Nanobody variants against a bacterial LysR substrate-binding domain-containing protein

The nanobody covers a mostly helical surface of its target, a bacterial LysR substrate-binding domain-containing protein, where aromatic and aliphatic side chains lie among charged ones. All structures and binding outcomes here are computed predictions, untested by experiment.

Target sequence: MDARTLTGLDRPTASLPGADLVERGLKDLAGGVESEASLLVSIGAPRLRRLGIEVPSPIADPELRLYRSLARSDADSAHSRFNALVRRLVSFERAASCAS

Starting nanobody sequence: EVQLVESGGGLVQPGGSLRLSCAASGFTFSDYWMSWVRQAPGKGLEWVAVINNKDGRTDYVDSVKGRFTISRDNAKKSLYLQMNSLRAEDTAVYYCARGPRSYDSGLEDDPPVRGQGTLVTVSS

A model of the two together, with the target as the first chain:
């Protein structure tokens, strides 16, 4: 039995850069919670799934929902904050791809 | 050089309509989400609407849903905001803003860009 959590990250993957954000997102998604993290893993669901990570029931229109949430909070910073979150996701995906 | 130039603002009576335009240059327009933001007198900046770069999906602040329509024409490198059923609280300077690239378009650390704005006044 793998050392994976119920949210899908195994122990080697959980040590990668960005893994904390992905693990939080998967946990929130399993709990039915819409958060920046759960929206982010919903954005990345196709690539995460190709890496062998389960992403059950991704939130619909996750890019729009994430941007809307950031823009409602602060219209000036939404662009930069969106990019920063996406970069963390992509960093994890690249690292996980190399480890597999 | 990246530029966004808004036009189409003016004075309109409550219940009226207005169409804003934004001409973009200096970047690959079709790669970016685009948005409208506004600043009412003495208020902070408020996000109004966004449109993605691929399939034209949109979202709006609740106060304008059903009244405003964002659209884009990638061939003309232009963004639009059709504003119907205007109310006094819609009075603001409206800015065209370049949003992020979509997740699938790659990672570039592109700065936010906003035009100089166009004034919309809704008054009797």
């Amino acid at each position: 039995m793998d050392a994976r959590t119920l949210t899908g990250l195994d122990r080697p993957t959980a040590s990668l850069p960005g893994a904390d954000l992905v693990e939080r997102g998967l946990k929130d998604l399993a709990g039915g919670v819409e958060s920046e993290a759960s929206l982010l893993v919903s954005i990345g669901a196709p690539r995460l799934r190709r890496l062998g990570i389960e992403v059950p029931s991704p939130i619909a229109d996750p890019e729009l929902r994430l941007y809307r949430s950031l823009a409602r909070s602060d219209a000036d910073s939404a662009h930069s904050r969106f990019n920063a979150l996406v970069r963390r996701l992509v960093s994890f995906e690249r690292a996980a791809s190399c480890a597999s | 050089e990246v530029q966004l130039v808004e036009s189409g603002g003016g004075l309109v009576q409550p219940g009226g309509s207005l169409r804003l335009s934004c001409a973009a240059s200096g970047f690959t327009f079709s790669d970016y989400w685009m948005s409208w933001v506004r600043q009412a007198p003495g208020k902070g900046l408020e996000w109004v609407a966004v449109i993605n770069n691929k399939d034209g999906r949109t979202d709006y602040v609740d106060s304008v849903k059903g009244r405003f329509t964002i659209s884009r024409d990638n061939a003309k490198k232009s963004l639009y905001l059709q504003m119907n059923s205007l109310r006094a609280e819609d009075t603001a300077v409206y800015y065209c803003a370049r949003g992020p690239r979509s997740y699938d378009s790659g990672l570039e650390d592109d700065p936010p860009v906003r035009g100089q704005g166009t004034l919309v006044t809704v008054s009797s």

Residues are numbered sequentially along each chain, not by an antibody scheme. Each mutant carries substitutions in the binder and is built from and compared with the incumbent, the best design so far.

1. What does T58I + D110S, in CDR2 and CDR3, do to the complex? Predicted binding is essentially unchanged, and the starting design stays. Binder residue 58 only grazes target Leu64 either way. Ser110 keeps the backbone hydrogen bond that Asp110 makes with target His79, a bond that apparently does not need the carboxylate.

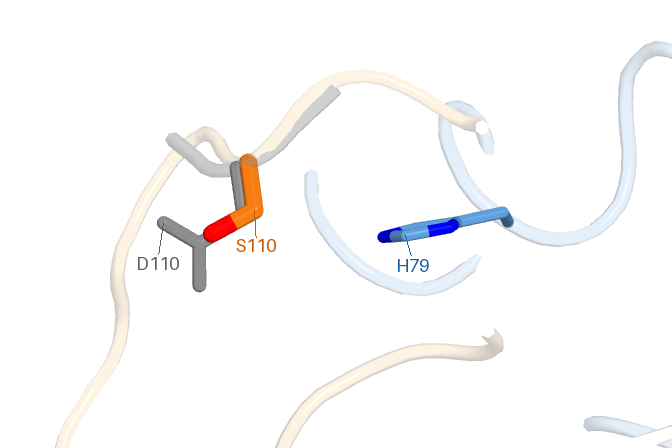
D110S beside target His79, with the old side chain gray, the new one orange and the target blue. Here and below, any dashes link polar atoms that lie close in one sampled model; the text counts only contacts that most of the models share.

2. How does D59E + G99T, in CDR2 and CDR3, fare? It brings a large predicted loss. In the incumbent, Asp59 forms a salt bridge with target Arg68, and Gly99 a backbone hydrogen bond with target His79. The mutant cannot be placed reliably, so neither the longer acid nor the added branched side chain can be singled out.

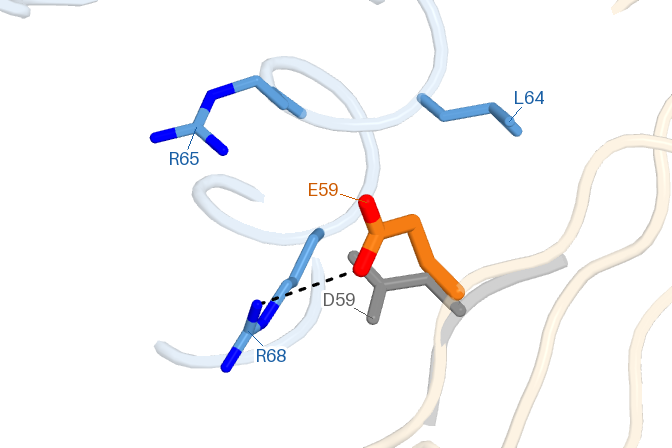
D59E with target Leu64, Arg65 and Arg68.

3. What follows from D59Y + P100A? The pair is predicted to destabilize the complex severely. It removes the charge facing target Arg68 and the CDR3 proline ring that rests on target Tyr67 and Phe82. Either could matter, and no dependable model shows the new contacts.

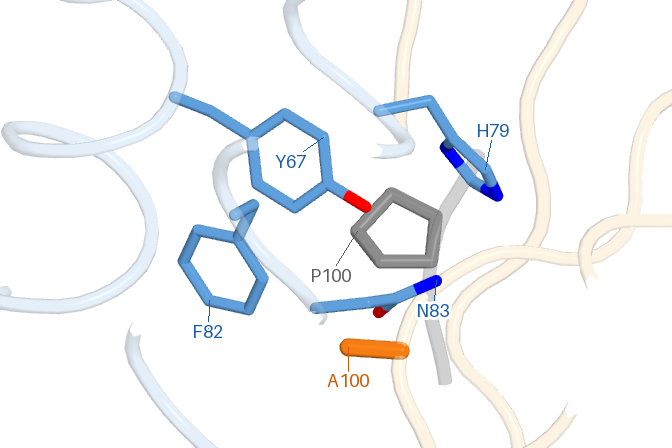
P100A with target Tyr67, His79 and Phe82.

4. How does V50H, in CDR2, compare with the incumbent? It is expected to be a much weaker binder. Valine sits against target Tyr67, while histidine also reaches target Leu64 and Arg68, and CDR3 loses contacts with target Arg87 and Val90. A larger, polar ring probably fits this spot poorly despite touching more.

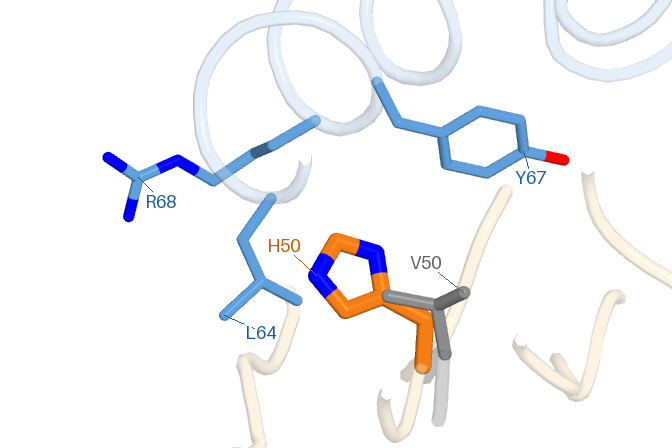
V50H with target Leu64, Tyr67 and Arg68.

5. What is the effect of S35G, in CDR1? The predicted loss is large. The serine only brushes target Tyr67, and the mutant has no trustworthy bound model, so contacts do not explain the result.

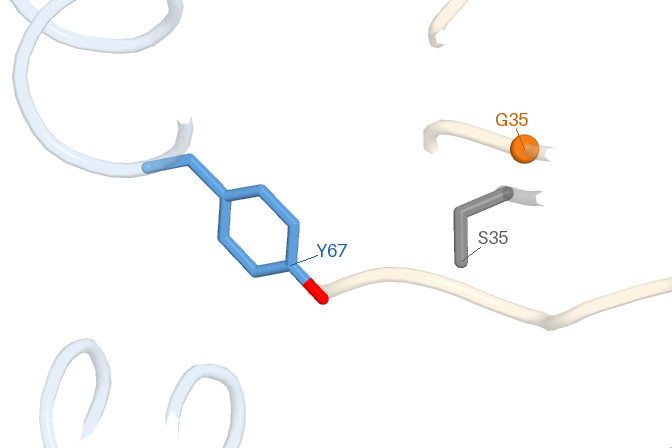
S35G beside target Tyr67.

6. Does R57L + D59W, both in CDR2, help or hurt? It is predicted to destabilize the complex greatly. Leucine still lies against target Asp61 and Leu64, and tryptophan against target Leu64 and Arg68, but the salt bridges to Asp61 and Arg68 are gone. Hydrophobic contact seems a poor replacement for charge pairing here.

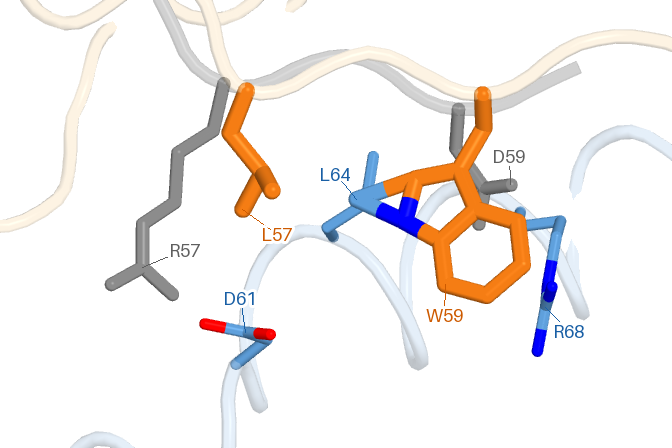
R57L + D59W with target Asp61, Leu64 and Arg68.

7. What happens with Y103E, in CDR3? The result is a predicted loss. The tyrosine nestles among target Ile43, Gly44, Arg47, Leu89, Val90 and Glu93, hydrogen bonding to Arg47 and Glu93. Glutamate offers only a salt bridge to target Arg47, which apparently cannot make up for the ring and hydroxyl.

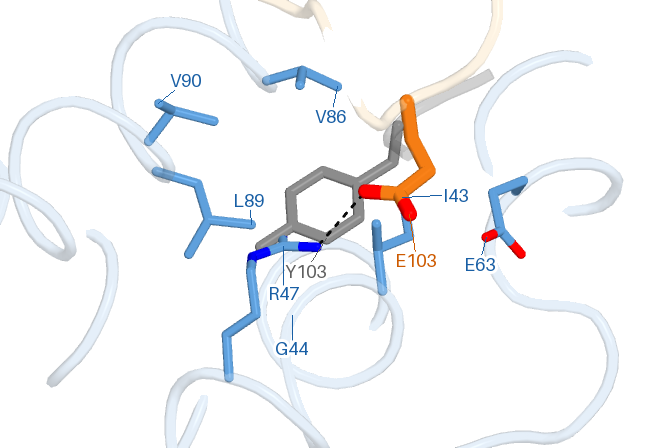
Y103E with target Ile43, Arg47, Leu89 and Val90.

8. Where does R57A + P100F stand? This mutant is expected to be a far weaker binder. Alanine gives up the salt bridge to target Asp61, and phenylalanine touches target Phe82 but not Tyr67. The binder's framework Trp47 also loses target Arg68 and Arg72, suggesting that the disturbance spreads beyond the substituted sites.

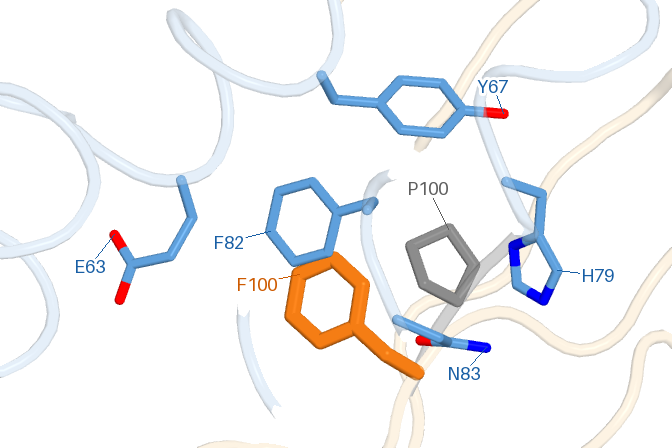
P100F with target Tyr67, His79 and Phe82.

9. What does D59I + S102H, in CDR2 and CDR3, bring? It brings a heavy predicted loss. Isoleucine cannot form a salt bridge with target Arg68, while the replaced Ser102 only skims target Glu63. The missing charge is a plausible cause, but the mutant's placement is uncertain and the substitutions are not separated.

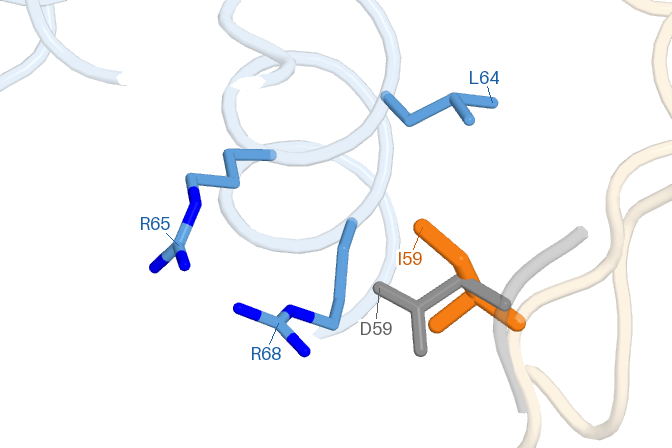
D59I with target Leu64, Arg65 and Arg68.

10. How does P100F do alone? It is predicted to destabilize the complex, though less than when paired with R57A. The ring meets target Glu63 as well as Tyr67 and Phe82, but binder Trp33 loses Tyr67, and binder Tyr103 and Asp110 lose backbone hydrogen bonds. Proline may hold the loop in a shape that serves its neighbors.

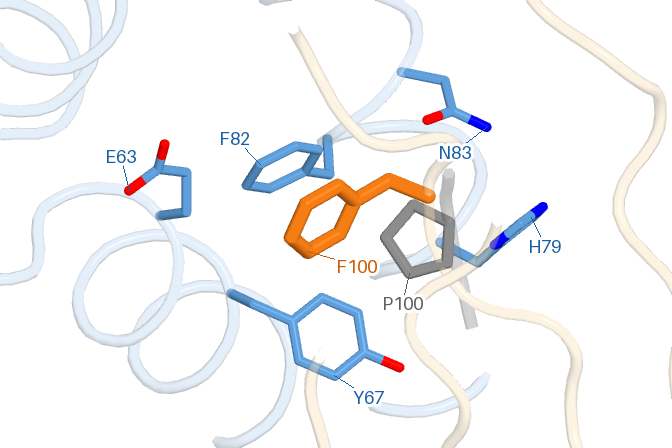
P100F with target Glu63, Tyr67 and Phe82.

11. Which way does Y103H move the design? A weaker binder is expected. Histidine touches target Ile43, Glu63 and Val86 but makes none of tyrosine's hydrogen bonds. The smaller ring probably cannot span the site to target Arg47 and Glu93.

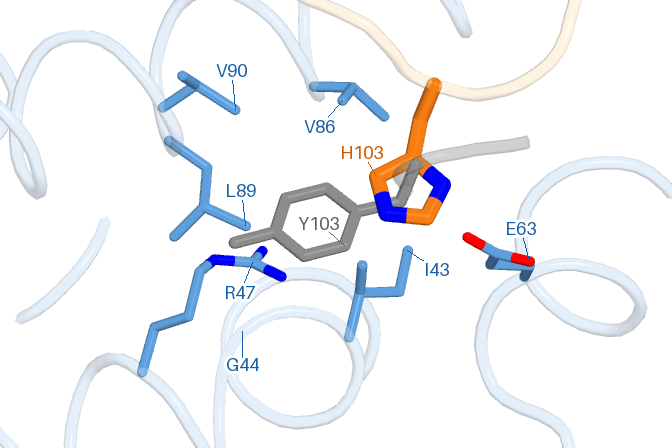
Y103H with target Ile43, Arg47, Glu63 and Val86.

12. What comes of W33G + R57H, in CDR1 and CDR2? The pair gives a predicted loss. Glycine abandons tryptophan's contacts with target Glu63, Leu64 and Tyr67, and histidine trades the salt bridge to target Asp61 for a hydrogen bond. Binder Ser35, Val50 and Asn52 take up some of the vacated surface, apparently without compensating fully.

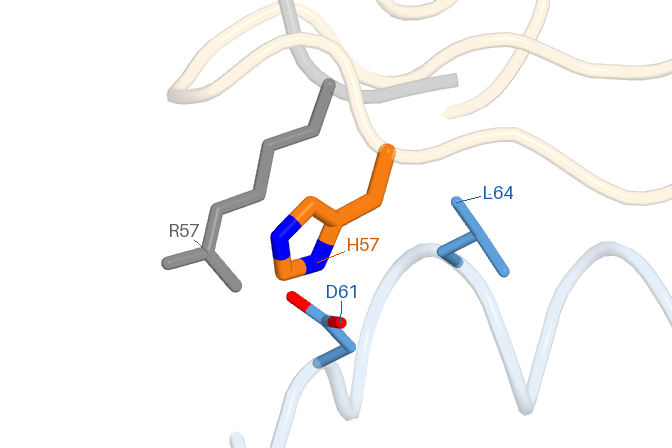
R57H with target Asp61 and Leu64.

13. How does the complex respond to P100V? The substitution is predicted to destabilize it sharply. Valine keeps proline's partners, target Tyr67 and Phe82, and adds His79, so local contacts do not account for the loss. As with phenylalanine, what is missing may be proline's constraint on the backbone.

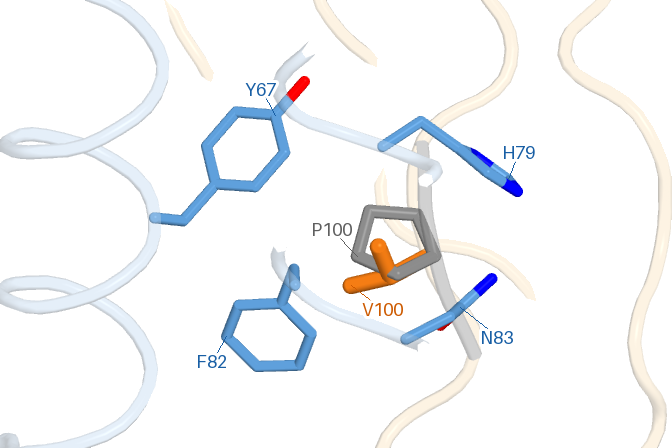
P100V with target Tyr67, His79 and Phe82.

14. What does D59Y do by itself? It causes a large predicted loss, even with binder Pro100 intact. No reliable bound arrangement emerges. Every mutant so far that replaces Asp59 fares badly, including the one with glutamate, which suggests that target Arg68 suits a short acid, although only tyrosine is tested alone.

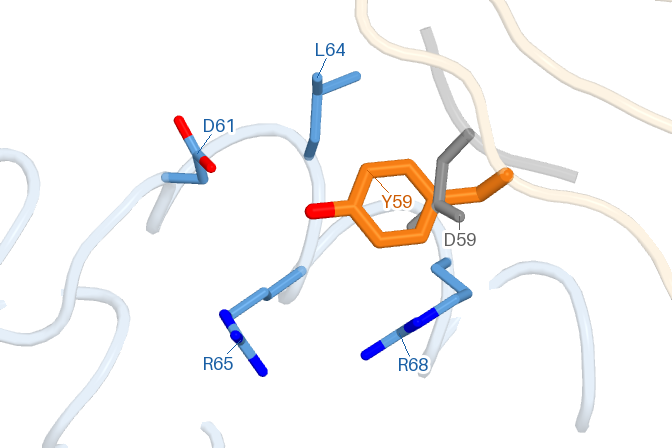
D59Y with target Asp61, Leu64, Arg65 and Arg68.

15. How does W33F, in CDR1, fare? It is expected to be a stronger binder and becomes the incumbent. Phenylalanine keeps target Glu63 and Leu64 but releases Tyr67, while binder Val50 gains Leu64. The smaller ring may let its neighbors settle, but CDR3 also sheds contacts with target His79 and Val90, so the reason is unclear.

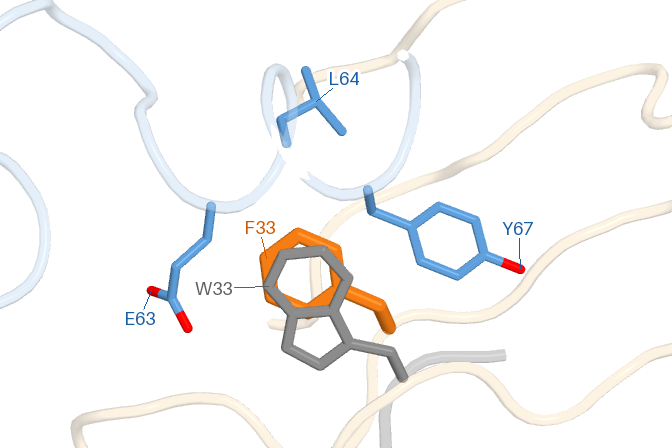
W33F with target Glu63, Leu64 and Tyr67.

16. What is the effect of S105D + G106F, in CDR3? The pair is predicted to stabilize the complex and joins Phe33 in the incumbent. Neither original residue touches the target consistently, nor does Asp105, but Phe106 lies across target Asn83, Val86 and Arg87. Covering this stretch of helix plausibly outweighs binder Asp109 losing its salt bridge to Arg87, though neither substitution is tested alone.

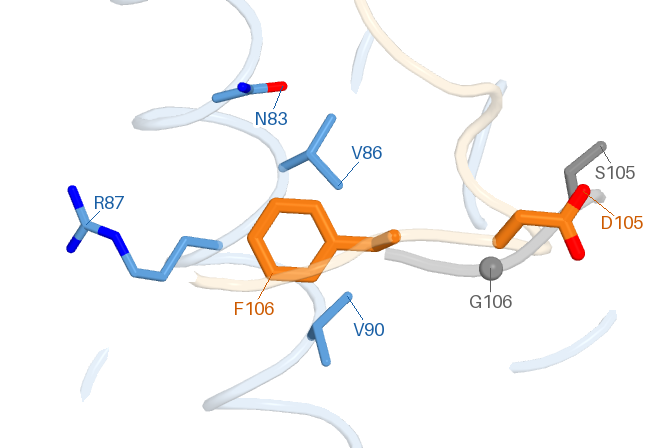
S105D + G106F with target Asn83, Val86, Arg87 and Val90.

17. Where does Y103S + D110N, in CDR3, leave the design? The predicted loss is large, and the incumbent stays. Serine replaces tyrosine's network with just a backbone hydrogen bond to target Arg47, and asparagine loses the aspartate's backbone hydrogen bonds to target His79 and Asn83. The nanobody shifts on the target, perhaps because CDR3 is no longer anchored.

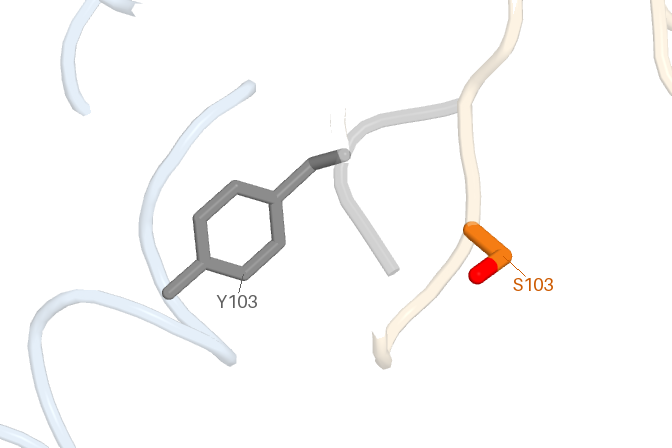
Y103S, with the old binder laid onto the new pose.

18. What follows from F33W + N52T, in CDR1 and CDR2? It yields a predicted gain and becomes the incumbent. The restored tryptophan regains target Tyr67, which binder Ser35 gives up, and threonine rests on target Leu64, where asparagine had no lasting contact. Since phenylalanine is favored in mutant 15, the preference at position 33 may depend on its surroundings, or Thr52 may outweigh a cost of reverting.

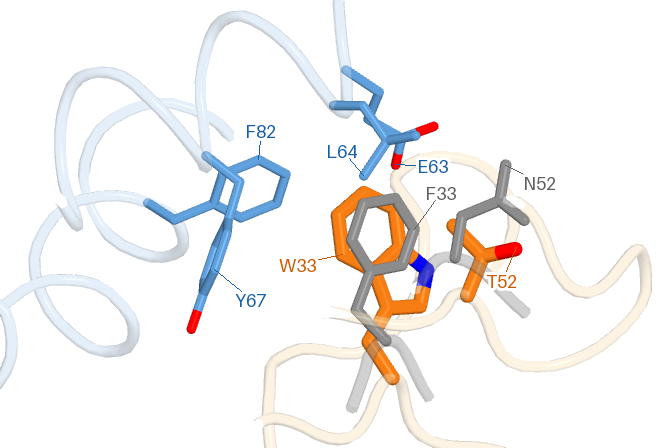
F33W + N52T with target Glu63, Leu64, Tyr67 and Phe82.

The best design overall is mutant 18, which differs from the start by N52T + S105D + G106F and is expected to be a much stronger binder.

Final nanobody sequence: EVQLVESGGGLVQPGGSLRLSCAASGFTFSDYWMSWVRQAPGKGLEWVAVITNKDGRTDYVDSVKGRFTISRDNAKKSLYLQMNSLRAEDTAVYYCARGPRSYDDFLEDDPPVRGQGTLVTVSS

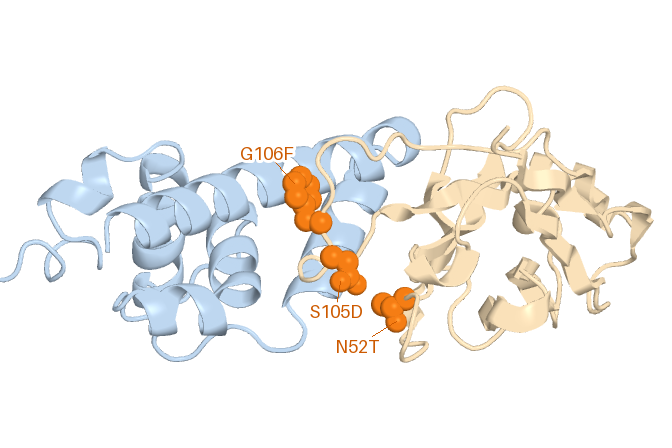
The final complex, with the target pale blue, the binder pale orange and side chains that differ from the start as orange spheres.

The predictions favor a binder whose CDR3 places Tyr103 between target Arg47 and Glu93, and Pro100 against target Tyr67 and Phe82. In CDR2 they favor complementary charges: the short acid Asp59 for target Arg68 and, on evidence from paired substitutions only, Arg57 for target Asp61. Around target Leu64 and Tyr67, they prefer an aromatic residue at binder position 33, with Ser35 and a compact Val50. Binder Thr52 and Phe106 extend the packing, though each arrives with a second substitution.

The changes to avoid are exchanging the CDR2 charges for hydrophobic groups, shrinking Tyr103, replacing Pro100, reducing Ser35 to glycine and putting a bulky polar ring at position 50. In these models, added contact tends to help when those anchoring residues stay in place.